# Fitting a nanobody to the DOMON domain of CBG21755

A tryptophan on a β-strand is the only aromatic residue in our binding site, which otherwise mixes aliphatic, polar and charged side chains. It belongs to the target, the DOMON domain of protein CBG21755 from Caenorhabditis briggsae.

Target sequence: EVASMSWMVKGDVLQINFEHKNLTENRWASIAFGNGPGMTNLESIIFSRDDNNVITTNTGFTPKKKKVVVDDVSYVTVRNVQLKGDLLRITVTRPLGPAGPRDFSLDQCVNWIVVPGG

Starting nanobody: QGQLVESGGGLVQPGGSLRLSCADAGSISSILYTAWYRQAPGKERELVARIYRNGNTNYADFVKGRFTISRDNAKSTLYLQMNSLKPEDTAMYYCARNSLDDGSVKKYWGQGTRVTVSA

Co-folded model of the target and the binder:
Amino acid sequence: EVASMSWMVKGDVLQINFEHKNLTENRWASIAFGNGPGMTNLESIIFSRDDNNVITTNTGFTPKKKKVVVDDVSYVTVRNVQLKGDLLRITVTRPLGPAGPRDFSLDQCVNWIVVPGG
Amino acid sequence: QGQLVESGGGLVQPGGSLRLSCADAGSISSILYTAWYRQAPGKERELVARIYRNGNTNYADFVKGRFTISRDNAKSTLYLQMNSLKPEDTAMYYCARNSLDDGSVKKYWGQGTRVTVSA
């Protein structure tokens, strides 16, 4: 697979390791969380690469049939970033319980999807 | 997406100061960061400073503490305070906005404002 993730819980903190093998310039990818079968109202962690190799990490959500809406303040913390060529490896942490403007929690089972971008 | 309009450029003596402004009428929902770039005649456009959505900043090495990027969210305006200006700072200065689009990062540019530093 082009992208993968792993995670671990340390107390009240969730650590997420994300790898993308082909994050080329001017592209983004995300991990989206939701409990429904559709691609609506998904909570997202977004990793983007611009034309200066700046890696940006944001949180946000995806309304139905709309672009990702990016939060003004991310509720994840970047712990480590490696970009070797187009290979991204990044580690972030967030609270396991509710976080961010939608009080999104991962202390219960939710579906995960990786969105490799366009 | 809206337009970016720069202002505040002009002629200034070495050691002087200028404050550049960029009015950004675009939608903020997918903005990642905004930035100032510059381009001197015969040279490639280069990053000067950027400010991320969360307020964190990043500066090019040549700035060396002389410039400060800031944003007034209420006015949707990006600023660049330029102090201790040198002749080598002479360039067209552009503001830019990086936004998410369908799987890509898109950069939108203003028209530019000219800064000339000379005696």

All structures and outcomes here are computed predictions, untested by experiment. Numbering runs sequentially along each chain and follows no antibody scheme. Every mutation is in the binder, and each mutant is built from and compared with the incumbent, the best design so far.

## CDR3 and the strand around target Trp28

Binder Asp101, in CDR3, hydrogen-bonds through its backbone to target Trp28. What happens with Asp101Met?

Result: Predicted affinity decreases sharply, and the starting design stays. The mutant cannot be placed reliably on the target. Methionine keeps the same backbone, so its longer side chain may be what disturbs the loop.

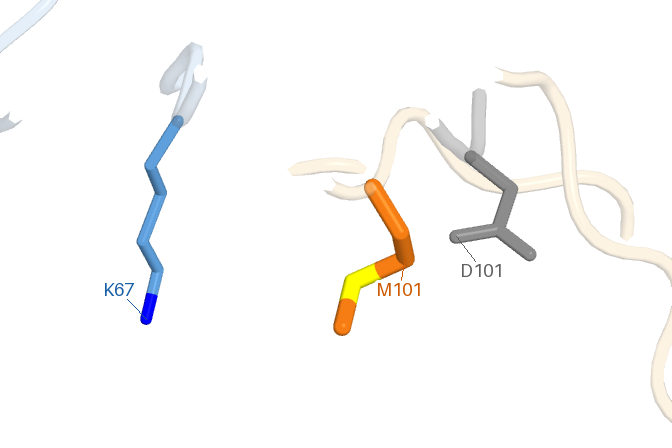
Asp101Met is shown with target Lys67, the old side chain in gray, the new in orange and the target in blue. Here and below, any dashes link polar atoms that lie close in one sampled model; some don't hold up in repeat predictions, and the text doesn't count them.

Binder Val105 rests against target Asn26, and their backbones share a hydrogen bond. Does the extra carbon of Val105Ile matter?

Result: The modelled interaction gets stronger, and this mutant becomes the incumbent. Isoleucine keeps both contacts. Elsewhere, binder Tyr52 gains a hydrogen bond to target Asp50, while binder Arg53 loses some contact with target Asp71 and Asp72. Isoleucine may fill the space better, though the contacts do not establish that.

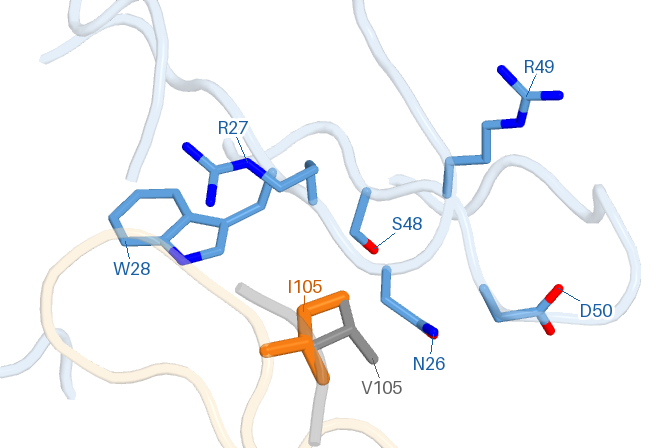
Val105Ile is shown among target Asn26, Arg27, Trp28, Ser48 and Asp50.

## Contacts across the three loops

In CDR2, binder Tyr52 hydrogen-bonds to target Asp50 and lies against target Val54 and Thr56. What if Tyr52Phe removes its hydroxyl?

Result: Predicted affinity is about the same, so tyrosine stays. Phenylalanine loses the bond and only grazes the other two residues. Binder Tyr33 picks up a hydrogen bond to target Asp50, which may compensate.

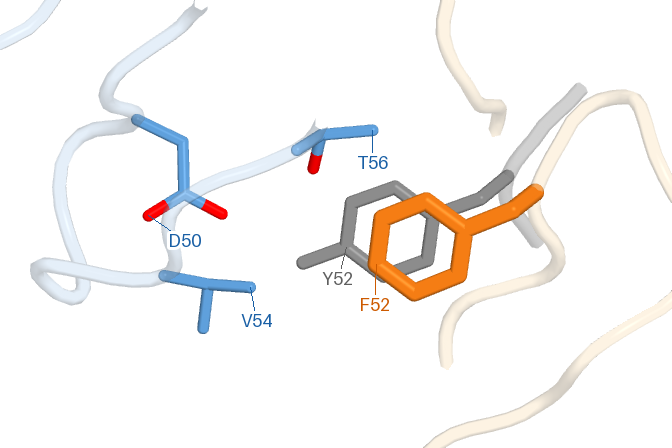
Tyr52Phe is shown with target Asp50, Val54 and Thr56.

Binder Ser30, in CDR1, brushes target Lys67, Val68 and Val70. How does a negative charge, Ser30Asp, fare here?

Result: The modelled interaction hardly changes, and the mutation is left behind. Aspartate skims the two valines and forms no salt bridge with the lysine, suggesting a peripheral position.

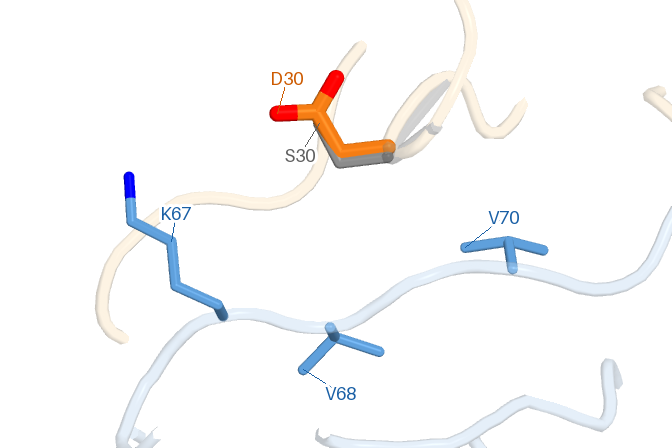
Ser30Asp appears beside target Lys67, Val68 and Val70.

Back in CDR3, binder Ser104 touches target Arg27 and makes a backbone hydrogen bond to target Trp28. What does the much larger side chain of Ser104Trp do?

Result: It is expected to help, and it joins Ile105 in the incumbent. Tryptophan keeps both contacts and also reaches target Asn26, while binder Gly103 gains a backbone-to-backbone bond with target Trp28. The broad indole ring probably covers more of the strand, since even polar residues offer surface for packing.

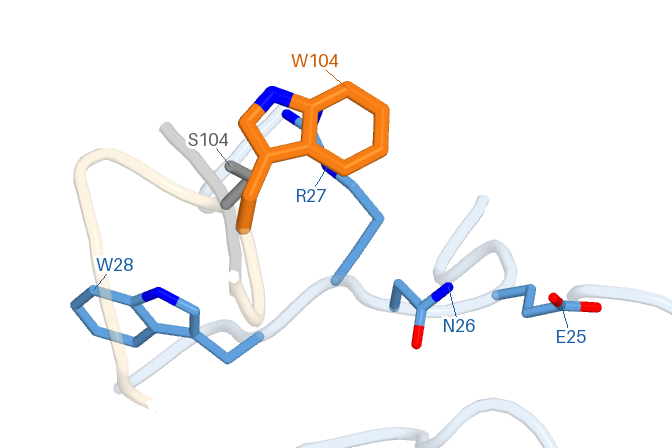
Ser104Trp is shown along target Glu25, Asn26, Arg27 and Trp28.

Binder Leu32, in CDR1, lightly touches target Ser48 and Asn58, and binder Arg50, in CDR2, forms salt bridges with target Asp50 and Asp51. What do you expect from Leu32His/Arg50Asn?

Result: The modelled interaction gets far weaker, with no dependable binding geometry, and neither mutation is kept. Removing a positive charge beside two aspartates is a plausible cause, but the histidine could also contribute.

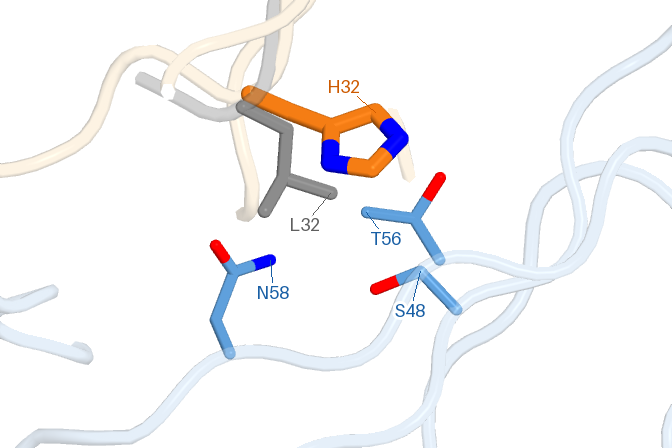
Leu32His is shown with target Ser48, Thr56 and Asn58.

Binder Gly103, in CDR3, uses its backbone to hydrogen-bond with target Arg27 and Trp28. What follows when Gly103Tyr adds a ring?

Result: Predicted affinity decreases steeply, and glycine stays. Tyrosine meets target Lys66, Val115, Gly117 and Gly118, bonding to the backbone of the last, but both original bonds vanish. Binder Trp104 also loses target Asn26. The new contacts apparently come at the cost of the loop's fit along the strand.

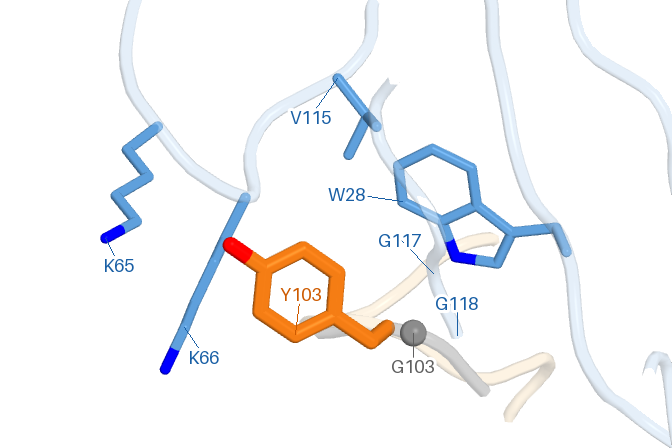
Gly103Tyr is shown with target Trp28, Lys66, Val115, Gly117 and Gly118.

Binder Tyr33, in CDR1, leans on target Asp50. How does the smaller ring of Tyr33His compare?

Result: It is expected to hurt and is dropped. Histidine still touches the aspartate, but binder Gly103 trades its bonds to target Arg27 and Trp28 for one to target Gly118. That shift may matter, although the local contacts do not explain it.

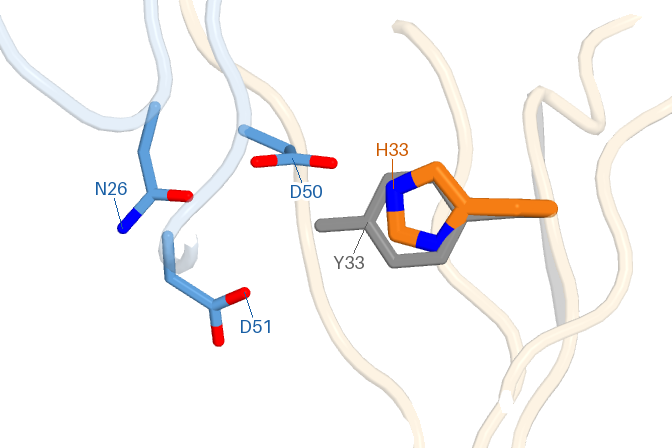
Tyr33His appears with target Asn26, Asp50 and Asp51.

Binder Trp104 covers target Asn26 and Arg27 and bonds through its backbone to target Trp28. What about a flexible, polar replacement, Trp104Gln?

Result: The modelled interaction gets weaker, so tryptophan remains. Glutamine holds on to target Arg27 and Trp28 but loses Asn26, and binder Gly103 loses its bond to target Trp28. These are the very contacts that arrived with tryptophan, which supports a role for its ring.

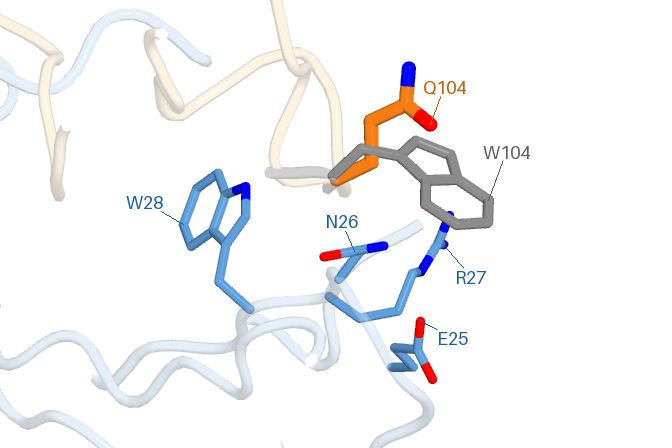
Trp104Gln is shown along target Glu25 through Trp28.

Binder Arg53, in CDR2, lies against target Val70, bonds to its backbone and forms a salt bridge with target Asp72. Binder Asp101 now only grazes target Trp28. How does Arg53Trp/Asp101Trp fare?

Result: Predicted affinity decreases greatly, no credible complex emerges, and the incumbent stands. Tryptophan cannot replace the salt bridge, and bulk at 101 may be unwelcome, as methionine suggests. This mutant cannot separate the two effects.

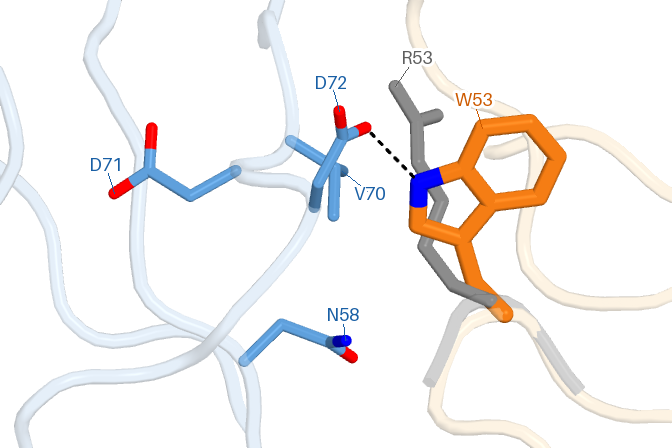
Arg53Trp is shown with target Asn58, Val70, Asp71 and Asp72.

## CDR3 beside target Arg27 and Gly117

Binder Gly103 bonds to target Trp28 and to the positively charged target Arg27. What does an opposite charge, Gly103Asp, bring?

Result: The modelled interaction gets much weaker, and the mutant is set aside. Aspartate does form a salt bridge with the arginine, keeps the backbone bond to it and touches target Gly117 and Gly118. Yet the bond to target Trp28 goes, as does binder Trp104's contact with target Asn26. A charge pair seems unable to pay for that disturbed fit.

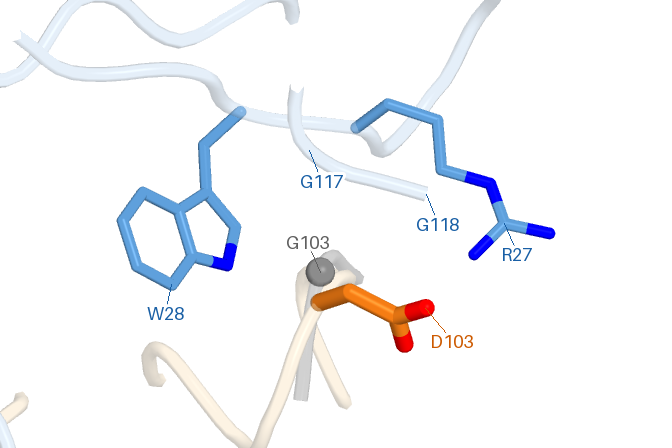
Gly103Asp is shown among target Arg27, Trp28, Gly117 and Gly118.

Take the same glycine, with its backbone bonds to target Arg27 and Trp28. What of the compact, uncharged Gly103Val?

Result: This is expected to hurt badly, and glycine is retained. The binder has no trustworthy placement. Since aromatic, acidic and aliphatic replacements all fare poorly, the loop probably needs glycine's tiny size or the unusual backbone angles it allows.

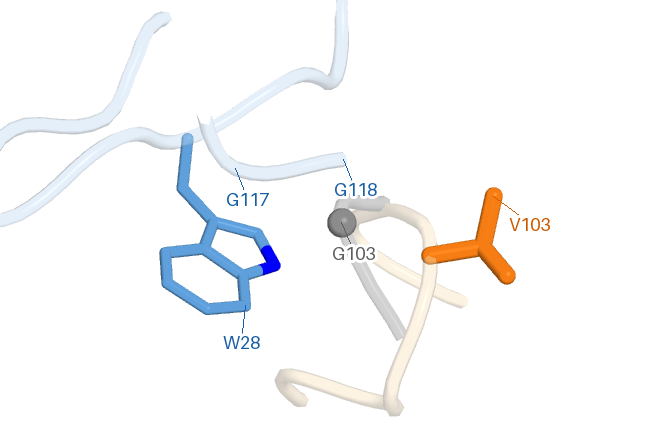
Gly103Val appears with target Trp28, Gly117 and Gly118.

## The target's Val70 loop and neighbouring strands

Binder Ser29, in CDR1, touches target Val69 and pairs backbones with target Val70. Does the hydrophobic ring of Ser29Phe change anything?

Result: Predicted affinity stays about level, and serine is kept. Phenylalanine makes the same contacts, and binder Ile105 adds one with target Asp50. Either residue can supply a backbone bond, which may explain the indifference.

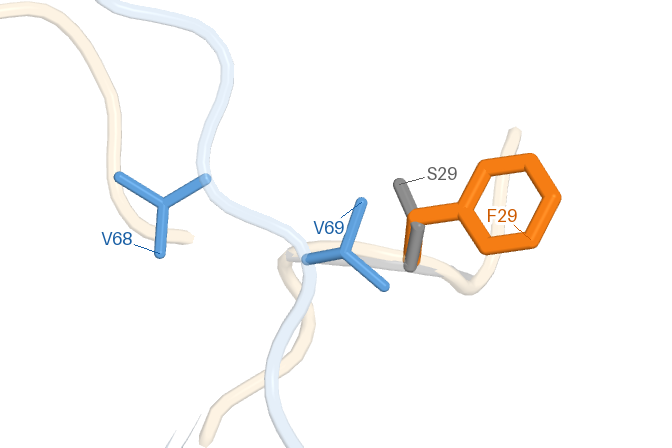
Ser29Phe is shown beside target Val68 and Val69.

In CDR3, binder Leu100 nestles against target Trp28, Ile46 and Val68, while binder Ile105 touches target Asn26 and bonds to its backbone. What happens with Leu100Glu/Ile105Phe?

Result: The modelled interaction gets far weaker, and the pair is discarded. The binder's position becomes uncertain. A charge on a hydrophobic patch is usually costly, and phenylalanine may be too large at 105, so either could be responsible.

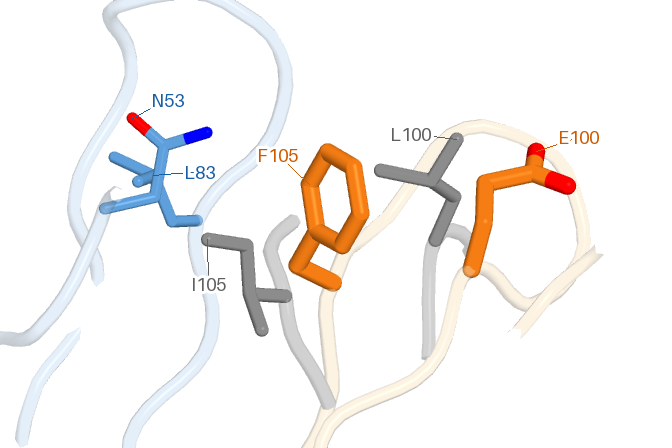
Leu100Glu/Ile105Phe is shown with target Asn53 and Leu83, the old binder overlaid on the new pose.

Binder Leu32 makes only glancing contact with target Ser48 and Asn58, as binder Asp101 does with target Trp28. What if Leu32Asn/Asp101Val makes the first polar and the second hydrophobic?

Result: Predicted affinity increases, and both mutations enter the incumbent. Binder Asn32 settles against target Thr56, while binder Val101 still just brushes target Trp28. Contacts shift across CDR1: Ile31 gains a backbone bond to target Asn58 and touches target Val70, and Tyr33 bonds to target Asp51. Binder Ser29 and Ser30 give up contacts along target Val68 to Val70. This reseating may explain the gain, but neither mutation can be credited alone.

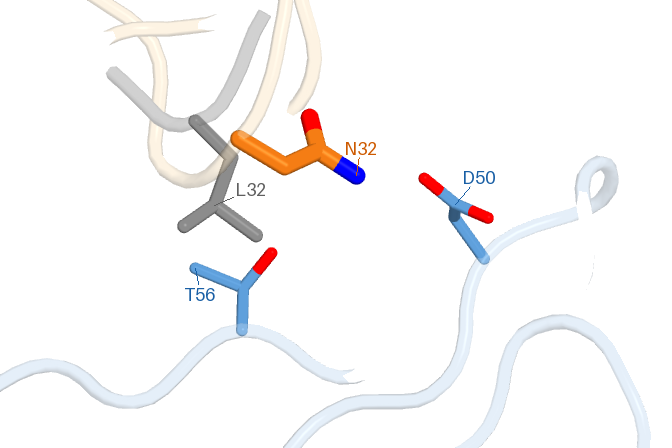
Leu32Asn is shown with target Asp50 and Thr56, the old binder overlaid on the new pose.

## Around target Asn26 and Asp51

Binder Trp104 still lies over target Asn26 and Arg27, its backbone bonded to target Trp28. In this new setting, what does the reversion Trp104Ser do?

Result: It is expected to hurt, so tryptophan stays. Serine keeps the other contacts but misses target Asn26, and binder Ile105 loses touch with target Ser48 and Asp50. Again the large ring appears to help seat its neighbours.

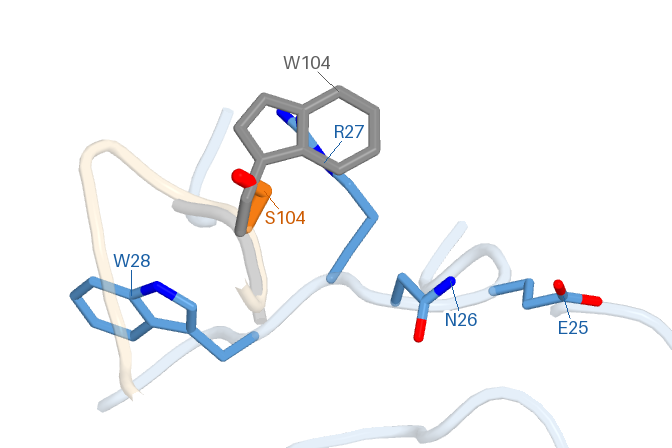
Trp104Ser is shown along target Glu25 through Trp28.

Binder Arg50 now forms a salt bridge with target Asp51 and touches target Asn52, while binder Gly103 bonds to target Arg27 and Trp28. Where does Arg50His/Gly103Glu lead?

Result: Predicted affinity decreases sharply, leaving no convincing arrangement of the two proteins, and the incumbent holds. Losing glycine could be enough, given the other mutants at 103, but a mostly neutral histidine is also a poor partner for aspartate compared with arginine.

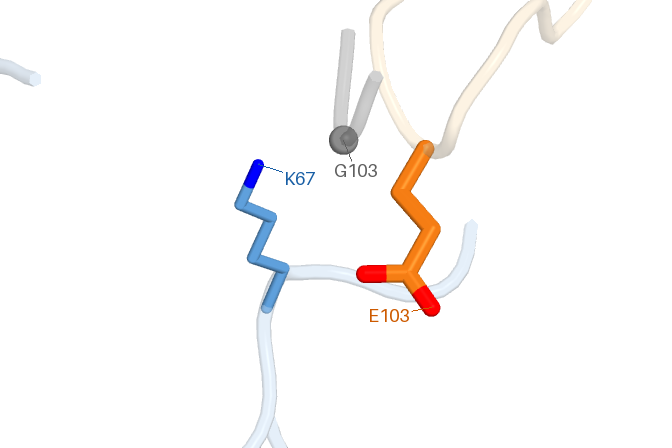
Gly103Glu is shown with target Lys67, the old binder overlaid on the new pose.

## The whole interface

The best design carries Leu32Asn/Asp101Val/Ser104Trp/Val105Ile. Its modelled interaction is far stronger than that of the starting nanobody, and its interface is predicted with confidence.

Final nanobody: QGQLVESGGGLVQPGGSLRLSCADAGSISSINYTAWYRQAPGKERELVARIYRNGNTNYADFVKGRFTISRDNAKSTLYLQMNSLKPEDTAMYYCARNSLVDGWIKKYWGQGTRVTVSA

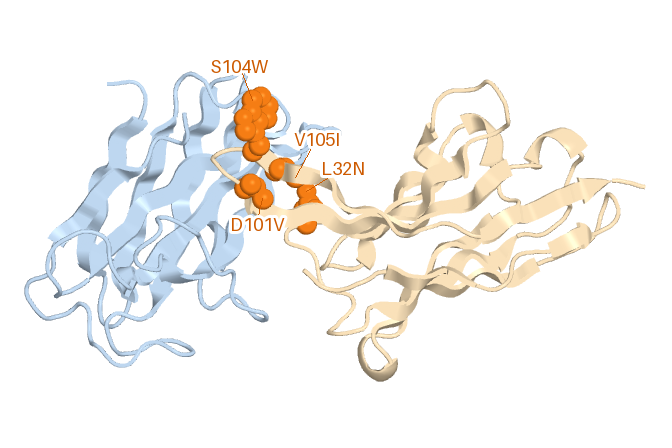
The final complex shows the target in pale blue and the binder in pale orange, with side chains that differ from the start as orange spheres.

What, then, does this target want? The predictions favor a CDR3 whose backbone bonds along target Asn26 to Trp28, with glycine at binder position 103, tryptophan's broad ring at 104 and isoleucine over valine at 105. Binder Leu100 supplies a hydrophobic partner for target Trp28 and Ile46.

Facing target Asp50 and Asp51, they favor tyrosine over histidine at binder position 33 and probably a positive Arg50, while binder Arg53 bonds to the backbone of target Asp72. The evidence for Leu100 and both arginines comes only from double mutants, and binder Asn32 and Val101 are likewise favored as a pair. The swaps tried at binder positions 29, 30 and 52 make little predicted difference.

The predictions argue against replacing binder Gly103, even for a new salt bridge, and against long or bulky residues at 101. More tentatively, they discourage putting a charge at 100 or removing the CDR2 arginines.